Interviewer: The target is a DUF7668 domain-containing protein from Stenotrophomonas: MVRKDLHNETAVDDAFRPTLTWMADEIAAGRAPRASNVRLRTADTWDVIVDIVEDYGETLVSLPEAAWATSVSHWMGGHWHVLVDLYTAAEGQSDLVMDVSIAETEAGFEYILHLVYVP

The starting nanobody, numbered sequentially along its chain, is: QVQLVESGGGLVQAGGSLRLSCAASGFRLSFPLEGWYRQAPGKQRELVAAIMADGTINYGDSVKGRFTISRGNAKNTVYLQMNSLSVEDTAVYYCARHLDWDYDYDDPDSMDYWGQGTQVTVSS

Folding the sequences together gives this model.
């Protein structure tokens, strides 16, 4: 059961990590992460992410296990709002976050990618 | 608990300038929407300026070209530079922030957190 705590940030639940890792890998490869349970906030979201990542100027890499020590989740009363710290080859932990909303469904979880940006 | 604190309000002559600041403390999470709203006596609270996480900025029609919203580096602070002030700008100015992506910047009731407000009075 995934923790629902209206008052505190928590670590990102283990249940979310495989999908979030896959999403980060797709973004690092220059692909929009779309699946039956993963969508983007708007039709323009991917173009905005591409521009931001290009302007940032460093090469994204796969998430190391260390990403979960700093990434956070917050229950909003109907979904989780998750910030995943992204990594680049040159920096390790970058200033970029992957911002995702996660909702329960009867089949599991639905993921909405909102943006990749420097918060 | 998120707290928003405005500063920089006061009395200013028409044609003058003021800079408002809004500092936030609390959650680590970023805010998809940050903004300034104002309420003059007897009027509804209205949008002045909003800045989104993707960098998009929206201004109310009456302030466009005169006011500028910006983010402060590293201090979790949002500013409102107000130039060419007139008596019609007299109001209590509030900073506001929304924690989630289901926002409507034109609707003050959609905002999650509000500051206490700072009075701006423009004299003729």
């Amino acid at each position: 059961m995934v923790r629902k705590d209206l008052h505190n940030e928590t670590a990102v639940d283990d249940a979310f990590r495989p999908t979030l890792t896959w999403m980060a890998d797709e973004i690092a490869a220059g692909r929009a992460p779309r699946a039956s349970n993963v969508r983007l906030r708007t039709a323009d979201t991917w173009d905005v992410i591409v521009d931001i990542v290009e302007d940032y100027g460093e090469t994204l890499v796969s998430l190391p296990e260390a990403a979960w020590a700093t990434s956070v989740s917050h229950w909003m009363g109907g979904h989780w709002h998750v910030l995943v710290d992204l990594y680049t080859a040159a920096e390790g932990q970058s200033d970029l976050v992957m911002d995702v909303s996660i909702a329960e469904t009867e089949a599991g979880f639905e993921y909405i990618l909102h943006l990749v940006y420097v918060p | 608990q998120v707290q928003l604190v405005e500063s920089g309000g006061g009395l200013v002559q028409a044609g003058g300038s003021l800079r408002l600041s809004c500092a936030a403390s609390g959650f680590r999470l970023s805010f998809p929407l940050e903004g300034w709203y104002r309420q003059a006596p007897g009027k509804q609270r209205e949008l002045v300026a909003a800045i989104m996480a993707d960098g998009t900025i929206n201004y109310g029609d009456s302030v466009k070209g005169r006011f500028t919203i910006s983010r402060g580096n590293a201090k979790n602070t949002v500013y409102l530079q107000m130039n060419s002030l007139s008596v019609e700008d007299t109001a209590v100015y509030y900073c506001a922030r929304h924690l989630d992506w289901d926002y409507d910047y034109d609707d003050p009731d959609s905002m999650d957190y509000w500051g206490q407000g700072t009075q701006v009075t423009v004299s003729s």

Designer: All structures and effects on binding here are model predictions, with nothing measured.

Interviewer: The first mutant changes the binder's leucine 29 to histidine and serine 30 to arginine, in CDR1. What happens?

Designer: Leu29 rests against the target's Glu9, His74 and Leu83 and makes a backbone hydrogen bond to Glu9, while Ser30 hydrogen-bonds to target Tyr117. The calculation disfavors the pair relative to the start. No reliable pose emerges, and neither substitution can be blamed alone.

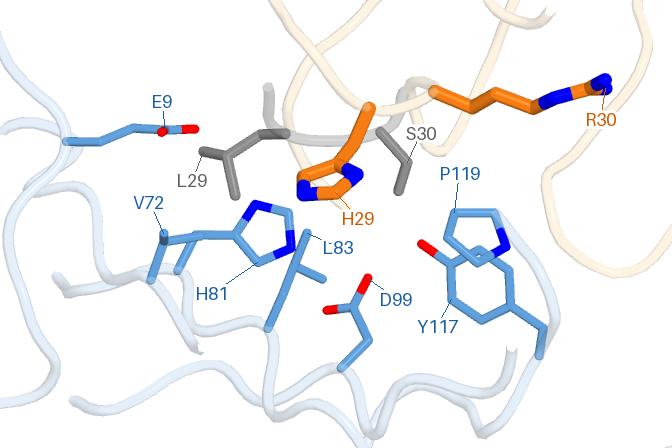
Leucine 29 to histidine and serine 30 to arginine are laid onto the earlier pose, with old side chains gray, new ones orange, and target residues, including Glu9 and Tyr117, blue. These views use one predicted model apiece and draw its polar contacts as dashes; a bond that most other predictions lack is treated as absent in the text.

Interviewer: What about arginine 28 to leucine, also in CDR1?

Designer: Arg28 forms a salt bridge with target Asp85 and a backbone hydrogen bond to target Glu9. Leucine is disfavored, so the start remains the running best. The mutant's placement is uncertain, but losing the charge that pairs with Asp85 is a likely cost.

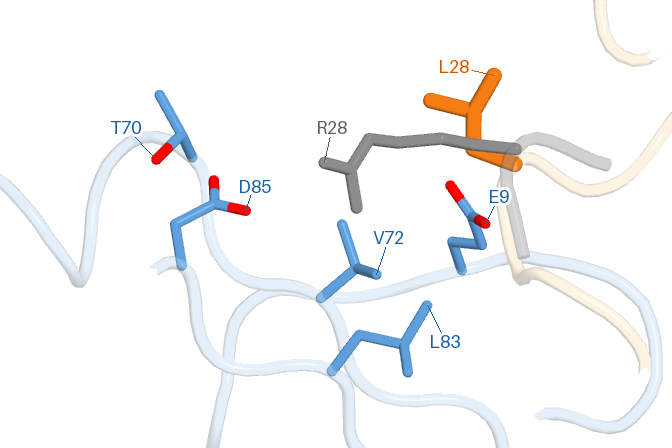
Arginine 28 to leucine is shown near target Glu9 and Asp85.

Interviewer: And serine 30 to glycine with glutamate 34 to methionine?

Designer: Ser30 has its bond to target Tyr117, while Glu34, also in CDR1, makes no lasting contact. This mutant is favored by the calculation and becomes the running best. Gly30 only grazes the target's His81, Leu83, Asp99 and Tyr117, and Met34 gains no steady partner. However, binder Phe27 now meets target His7 and Asn8, and binder Arg28 lies against target Val72. Glycine's flexibility may let the loop settle, though methionine could also contribute.

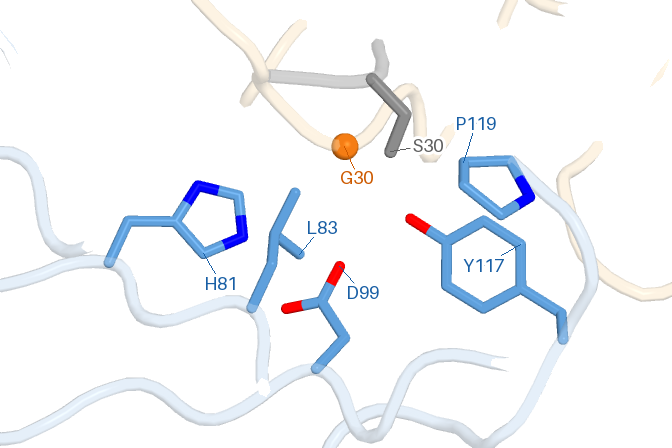
Serine 30 to glycine is shown near target His81, Leu83, Asp99 and Tyr117.

Interviewer: From there, how does arginine 28 to glycine with tryptophan 101 to methionine fare?

Designer: Arg28 now engages the target's Glu9, Val72, Asp85 and the backbone of Thr70. Trp101, in CDR3, lies against the target's Arg41, Asp99, His114, Leu115 and Tyr117, hydrogen-bonding to His114. The calculation strongly disfavors this mutant and cannot place it reliably. Removing both a salt bridge and a broad aromatic surface probably leaves too little to hold the binder.

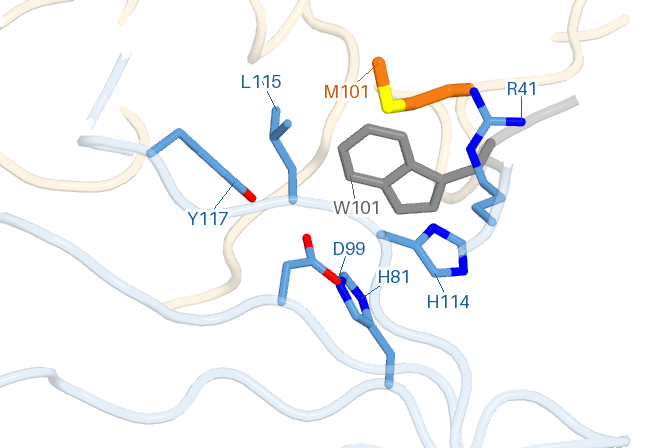
Tryptophan 101 to methionine is shown among target Arg41, His114 and Tyr117.

Interviewer: What of methionine 52 to arginine with isoleucine 57 to threonine, in CDR2?

Designer: Neither original residue touches the target consistently. The pair is favored and carried into the running best. The new residues also lack steady contacts, but the binder's framework Asn76 gains a backbone-to-backbone hydrogen bond with target Pro119. The benefit may be indirect, and cannot be assigned to either substitution.

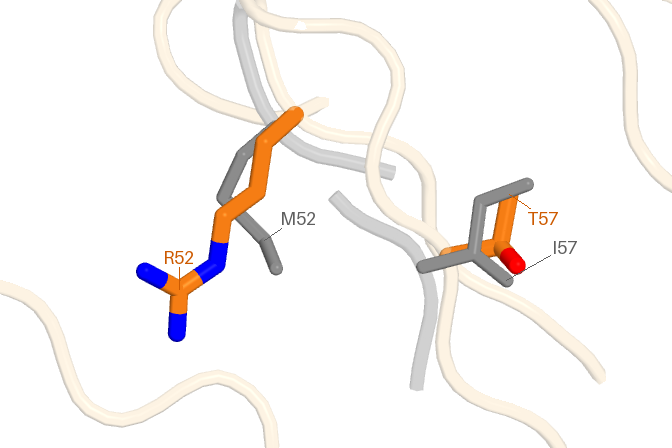
Methionine 52 to arginine and isoleucine 57 to threonine appear with no target residue close enough to draw.

Interviewer: Suppose we change arginine 28 to proline and histidine 98 to glutamine?

Designer: Arg28 still has its network around target Asp85, while His98, in CDR3, has no stable target partner. The result is strongly disfavored, with no dependable pose. Proline removes the charge and restricts the backbone, either of which could disrupt CDR1, though Gln98 may share the blame.

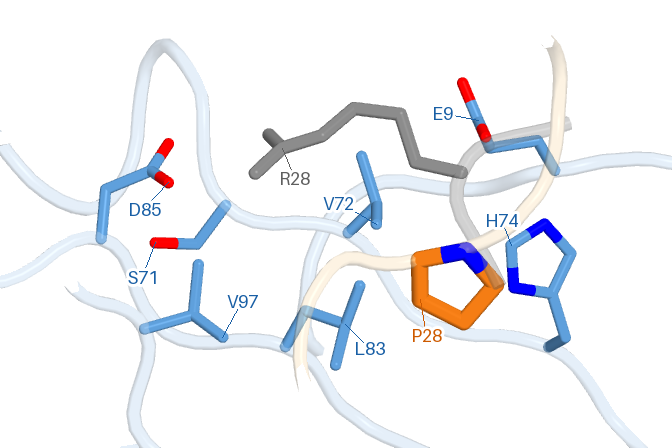
Arginine 28 to proline is laid onto the earlier pose beside target Glu9, Val72 and Asp85.

Interviewer: How about glycine 30 to valine with tryptophan 101 to serine?

Designer: Gly30 brushes the target's Leu83, Asp99 and Tyr117, and Trp101 covers the patch around target His114. The calculation heavily disfavors the combination and leaves its geometry unresolved. Serine probably cannot replace the ring's packing, and valine may crowd or stiffen CDR1.

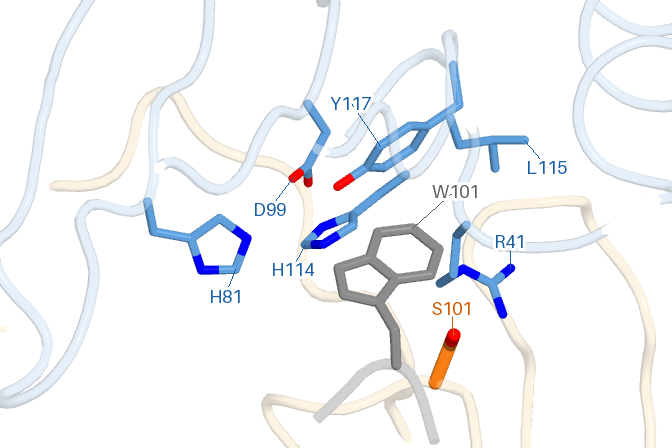
Tryptophan 101 to serine is laid onto the earlier pose near target Arg41, His114 and Tyr117.

Interviewer: And threonine 56 to isoleucine, in CDR2?

Designer: Thr56 has no persistent target contact. The calculation is essentially indifferent, so the running best keeps threonine. Ile56 finds no partner either, and a new backbone hydrogen bond from binder Arg28 to target His74 brings no evident advantage.

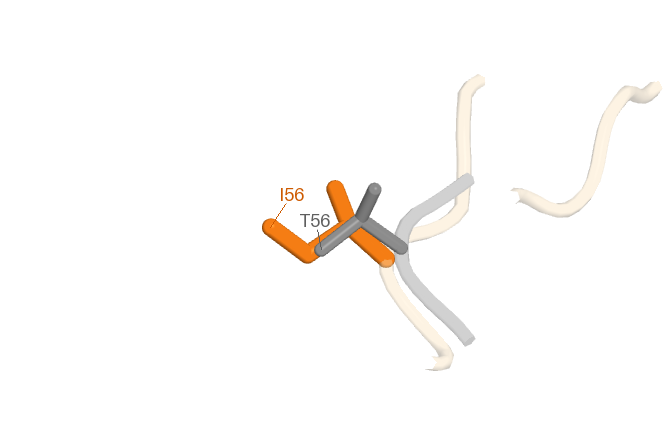
Threonine 56 to isoleucine appears with no target residue in drawing range.

Interviewer: What does tryptophan 101 to glutamine do alone?

Designer: The tryptophan supplies broad packing and the hydrogen bond to target His114. Glutamine is strongly disfavored by the calculation, and its pose is unreliable. It can still donate a hydrogen bond, which suggests that the large ring is what matters.

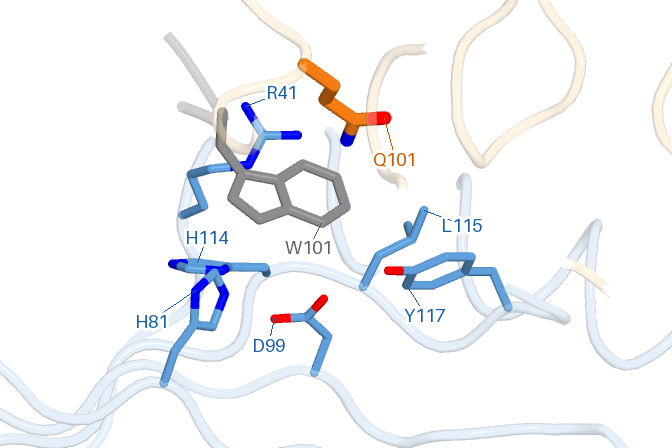
Tryptophan 101 to glutamine is laid onto the earlier pose beside target Asp99, His114 and Leu115.

Interviewer: What happens with arginine 52 to threonine and threonine 56 to serine?

Designer: Neither residue holds a steady target contact. The pair is disfavored and is not kept. The replacements make no lasting contact either, although binder Pro32 and Leu99 pick up target His81, and binder Asp100 bonds to target His79. The contacts do not explain this result.

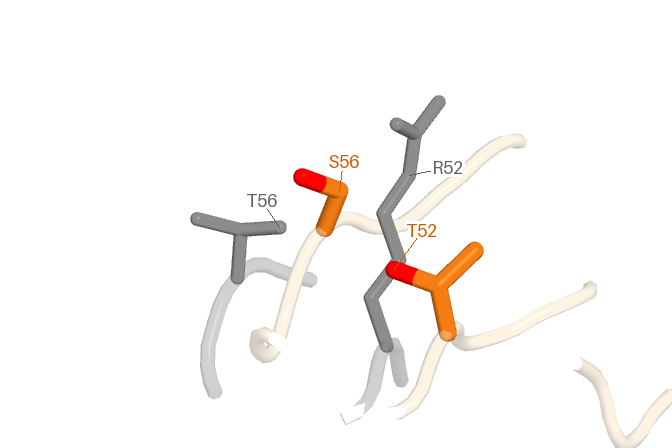
Arginine 52 to threonine and threonine 56 to serine appear with no target residue near enough to show.

Interviewer: And alanine 53 to leucine?

Designer: Ala53, in CDR2, sits against target Tyr117. The calculation disfavors leucine by a wide margin. There is no trustworthy pose to inspect, but a space that suits a methyl group may be too tight for leucine.

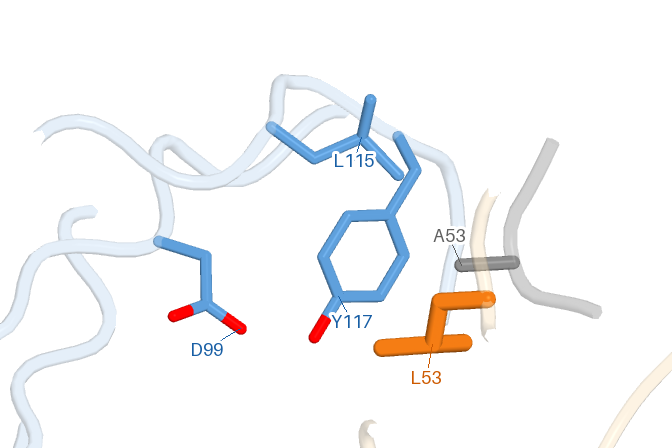
Alanine 53 to leucine is shown beside target Asp99, Leu115 and Tyr117.

Interviewer: How does arginine 28 to histidine with tryptophan 101 to histidine compare?

Designer: Arg28 pairs with target Asp85, and Trp101 spans the target surface from Arg41 to Tyr117. This mutant is strongly disfavored. His28 touches target Val72 and hydrogen-bonds to Asp85, without the salt bridge or the bonds to Glu9 and Thr70. His101 bonds to target Asp99 but packs only against His114. Binder Phe27 loses target His7 and Asn8, while binder Leu99 and Asp100 gain contacts. Histidine, smaller and mostly neutral, seems to reproduce only part of each role.

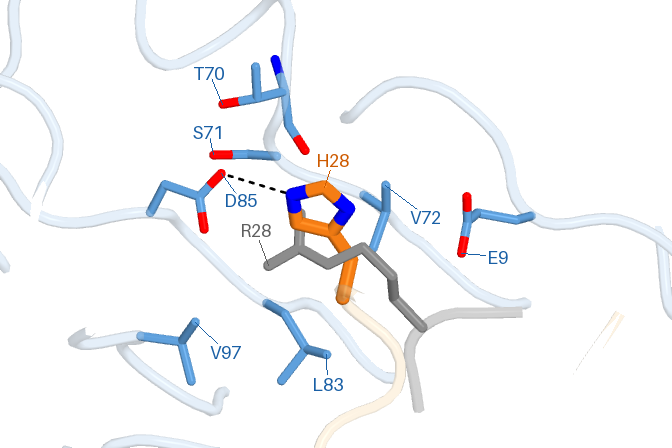
Arginine 28 to histidine is shown near target Thr70, Val72 and Asp85.

Interviewer: What about arginine 28 to lysine with leucine 29 to valine?

Designer: Arg28 bonds to the target's Glu9, Thr70 and Asp85, and Leu29 now leans on target His74. The calculation strongly disfavors the pair, giving no convincing pose. Lysine keeps the charge but may miss arginine's forked hydrogen-bonding group, and valine may fall short of His74. The effects cannot be separated.

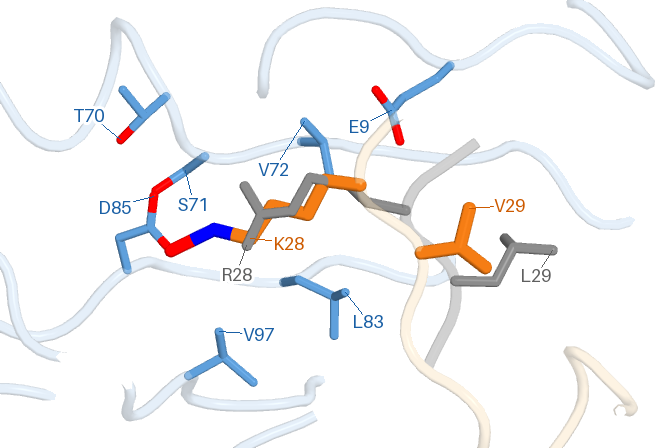
Arginine 28 to lysine and leucine 29 to valine are shown with target Glu9, Thr70 and Asp85.

Interviewer: And histidine 98 to threonine?

Designer: His98 has no regular contact with the target. Threonine is favored by the calculation and joins the running best. It makes no steady contact either, so the interface offers no explanation, though an effect on CDR3's shape is possible.

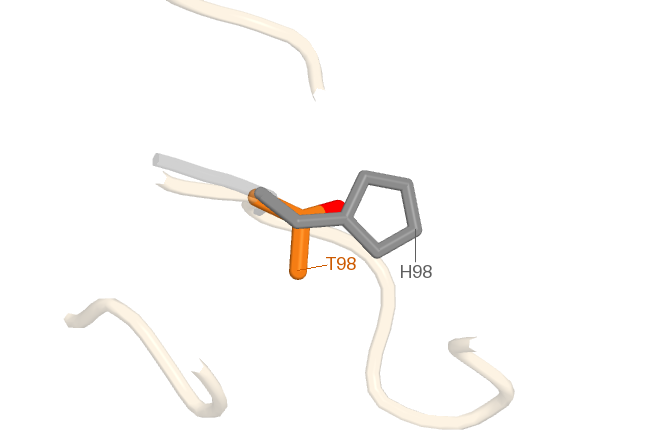
Histidine 98 to threonine appears with no target residue close enough to draw.

Interviewer: On that background, what does leucine 29 to tryptophan do?

Designer: Leu29 still rests on target His74. The substitution is disfavored, so leucine stays. Trp29 keeps that contact and also reaches target Met76, but accommodating its bulk may cost more than the added packing returns.

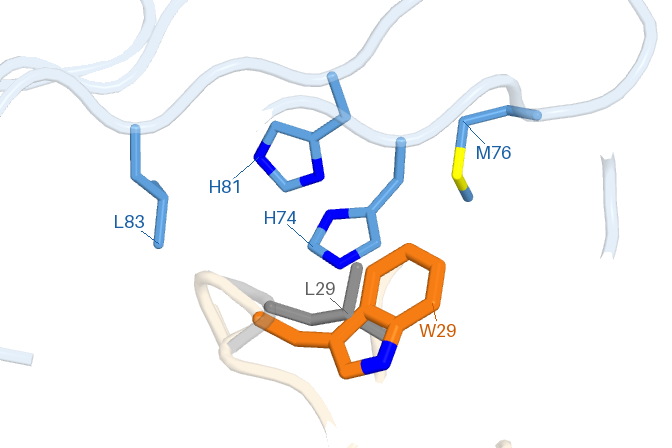
Leucine 29 to tryptophan is shown beside target His74 and Met76.

Interviewer: How about alanine 53 to isoleucine with tryptophan 101 to leucine?

Designer: Both original residues touch target Tyr117, and Trp101 also meets the target's Arg41, His114 and Leu115. This mutant is heavily disfavored, with no settled placement. Crowding at position 53 and lost ring packing at 101 would fit the earlier single substitutions.

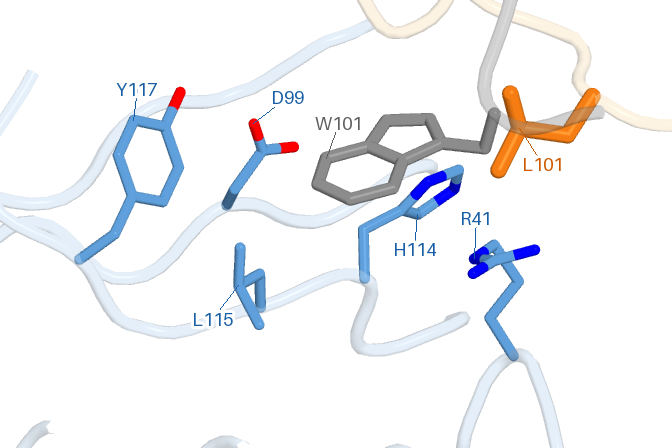
Tryptophan 101 to leucine is shown among target Arg41, His114, Leu115 and Tyr117.

Interviewer: And leucine 29 to phenylalanine with tryptophan 101 to tyrosine?

Designer: Leu29 contacts target His74, while Trp101 covers its patch and bonds to target His114. The calculation strongly disfavors the pair. Phe29 keeps His74. Tyr101 lies against the target's Arg41 and His114 and bonds to Asp99, but loses Leu115, Tyr117 and the His114 hydrogen bond. Binder Phe31 gains a backbone bond to target Tyr117. Tyrosine's smaller ring probably covers too little, though Phe29 may also cost something.

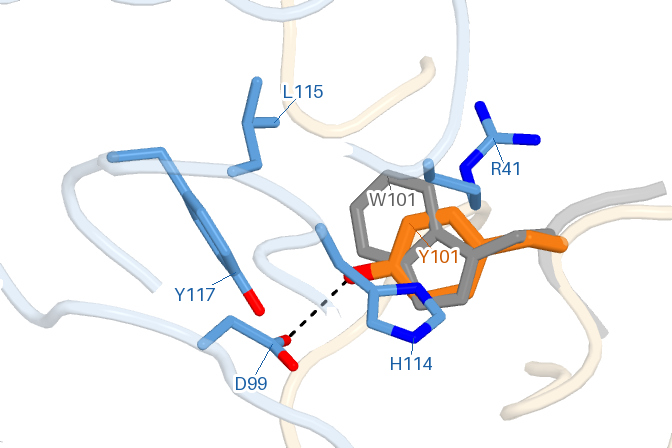
Tryptophan 101 to tyrosine is shown near target Arg41, Asp99 and His114.

Interviewer: Which design ranks best overall?

Designer: The one combining serine 30 to glycine, glutamate 34 to methionine, methionine 52 to arginine, isoleucine 57 to threonine and histidine 98 to threonine. It is strongly favored over the start, with a confidently predicted interface: QVQLVESGGGLVQAGGSLRLSCAASGFRLGFPLMGWYRQAPGKQRELVAAIRADGTTNYGDSVKGRFTISRGNAKNTVYLQMNSLSVEDTAVYYCARTLDWDYDYDDPDSMDYWGQGTQVTVSS

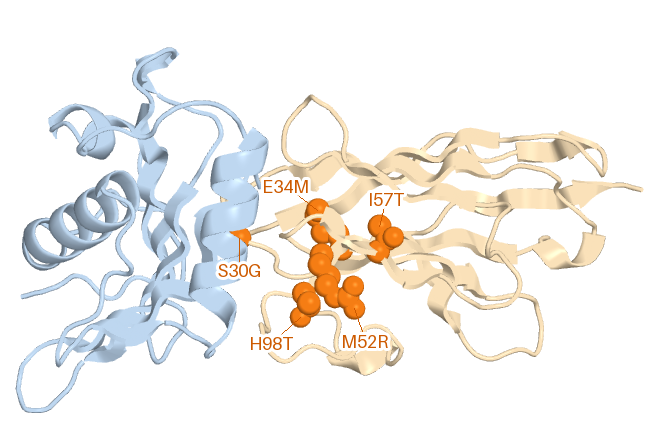
The whole final complex shows the target in pale blue and the binder in pale orange, with side chains that differ from the start as orange spheres.

Interviewer: So what does this target want from a binder?

Designer: The predictions favor arginine at binder position 28, pairing with target Asp85 and engaging Glu9, Thr70 and Val72, and tryptophan at 101, covering the target's Arg41, His114, Leu115 and Tyr117. They prefer a small alanine at 53 against target Tyr117 and a medium-sized leucine at 29 against target His74. Binder Phe27 adds packing on the target's His7, Asn8, Glu9 and His74, and framework Lys75 meets target Asp95.

The favored substitutions lie at positions left with little or no direct contact, including glycine at 30, and may help by arranging the loops. The predictions argue against replacing Arg28 or Trp101, adding bulk at 29 or 53, or assuming that extra contacts alone make a better design.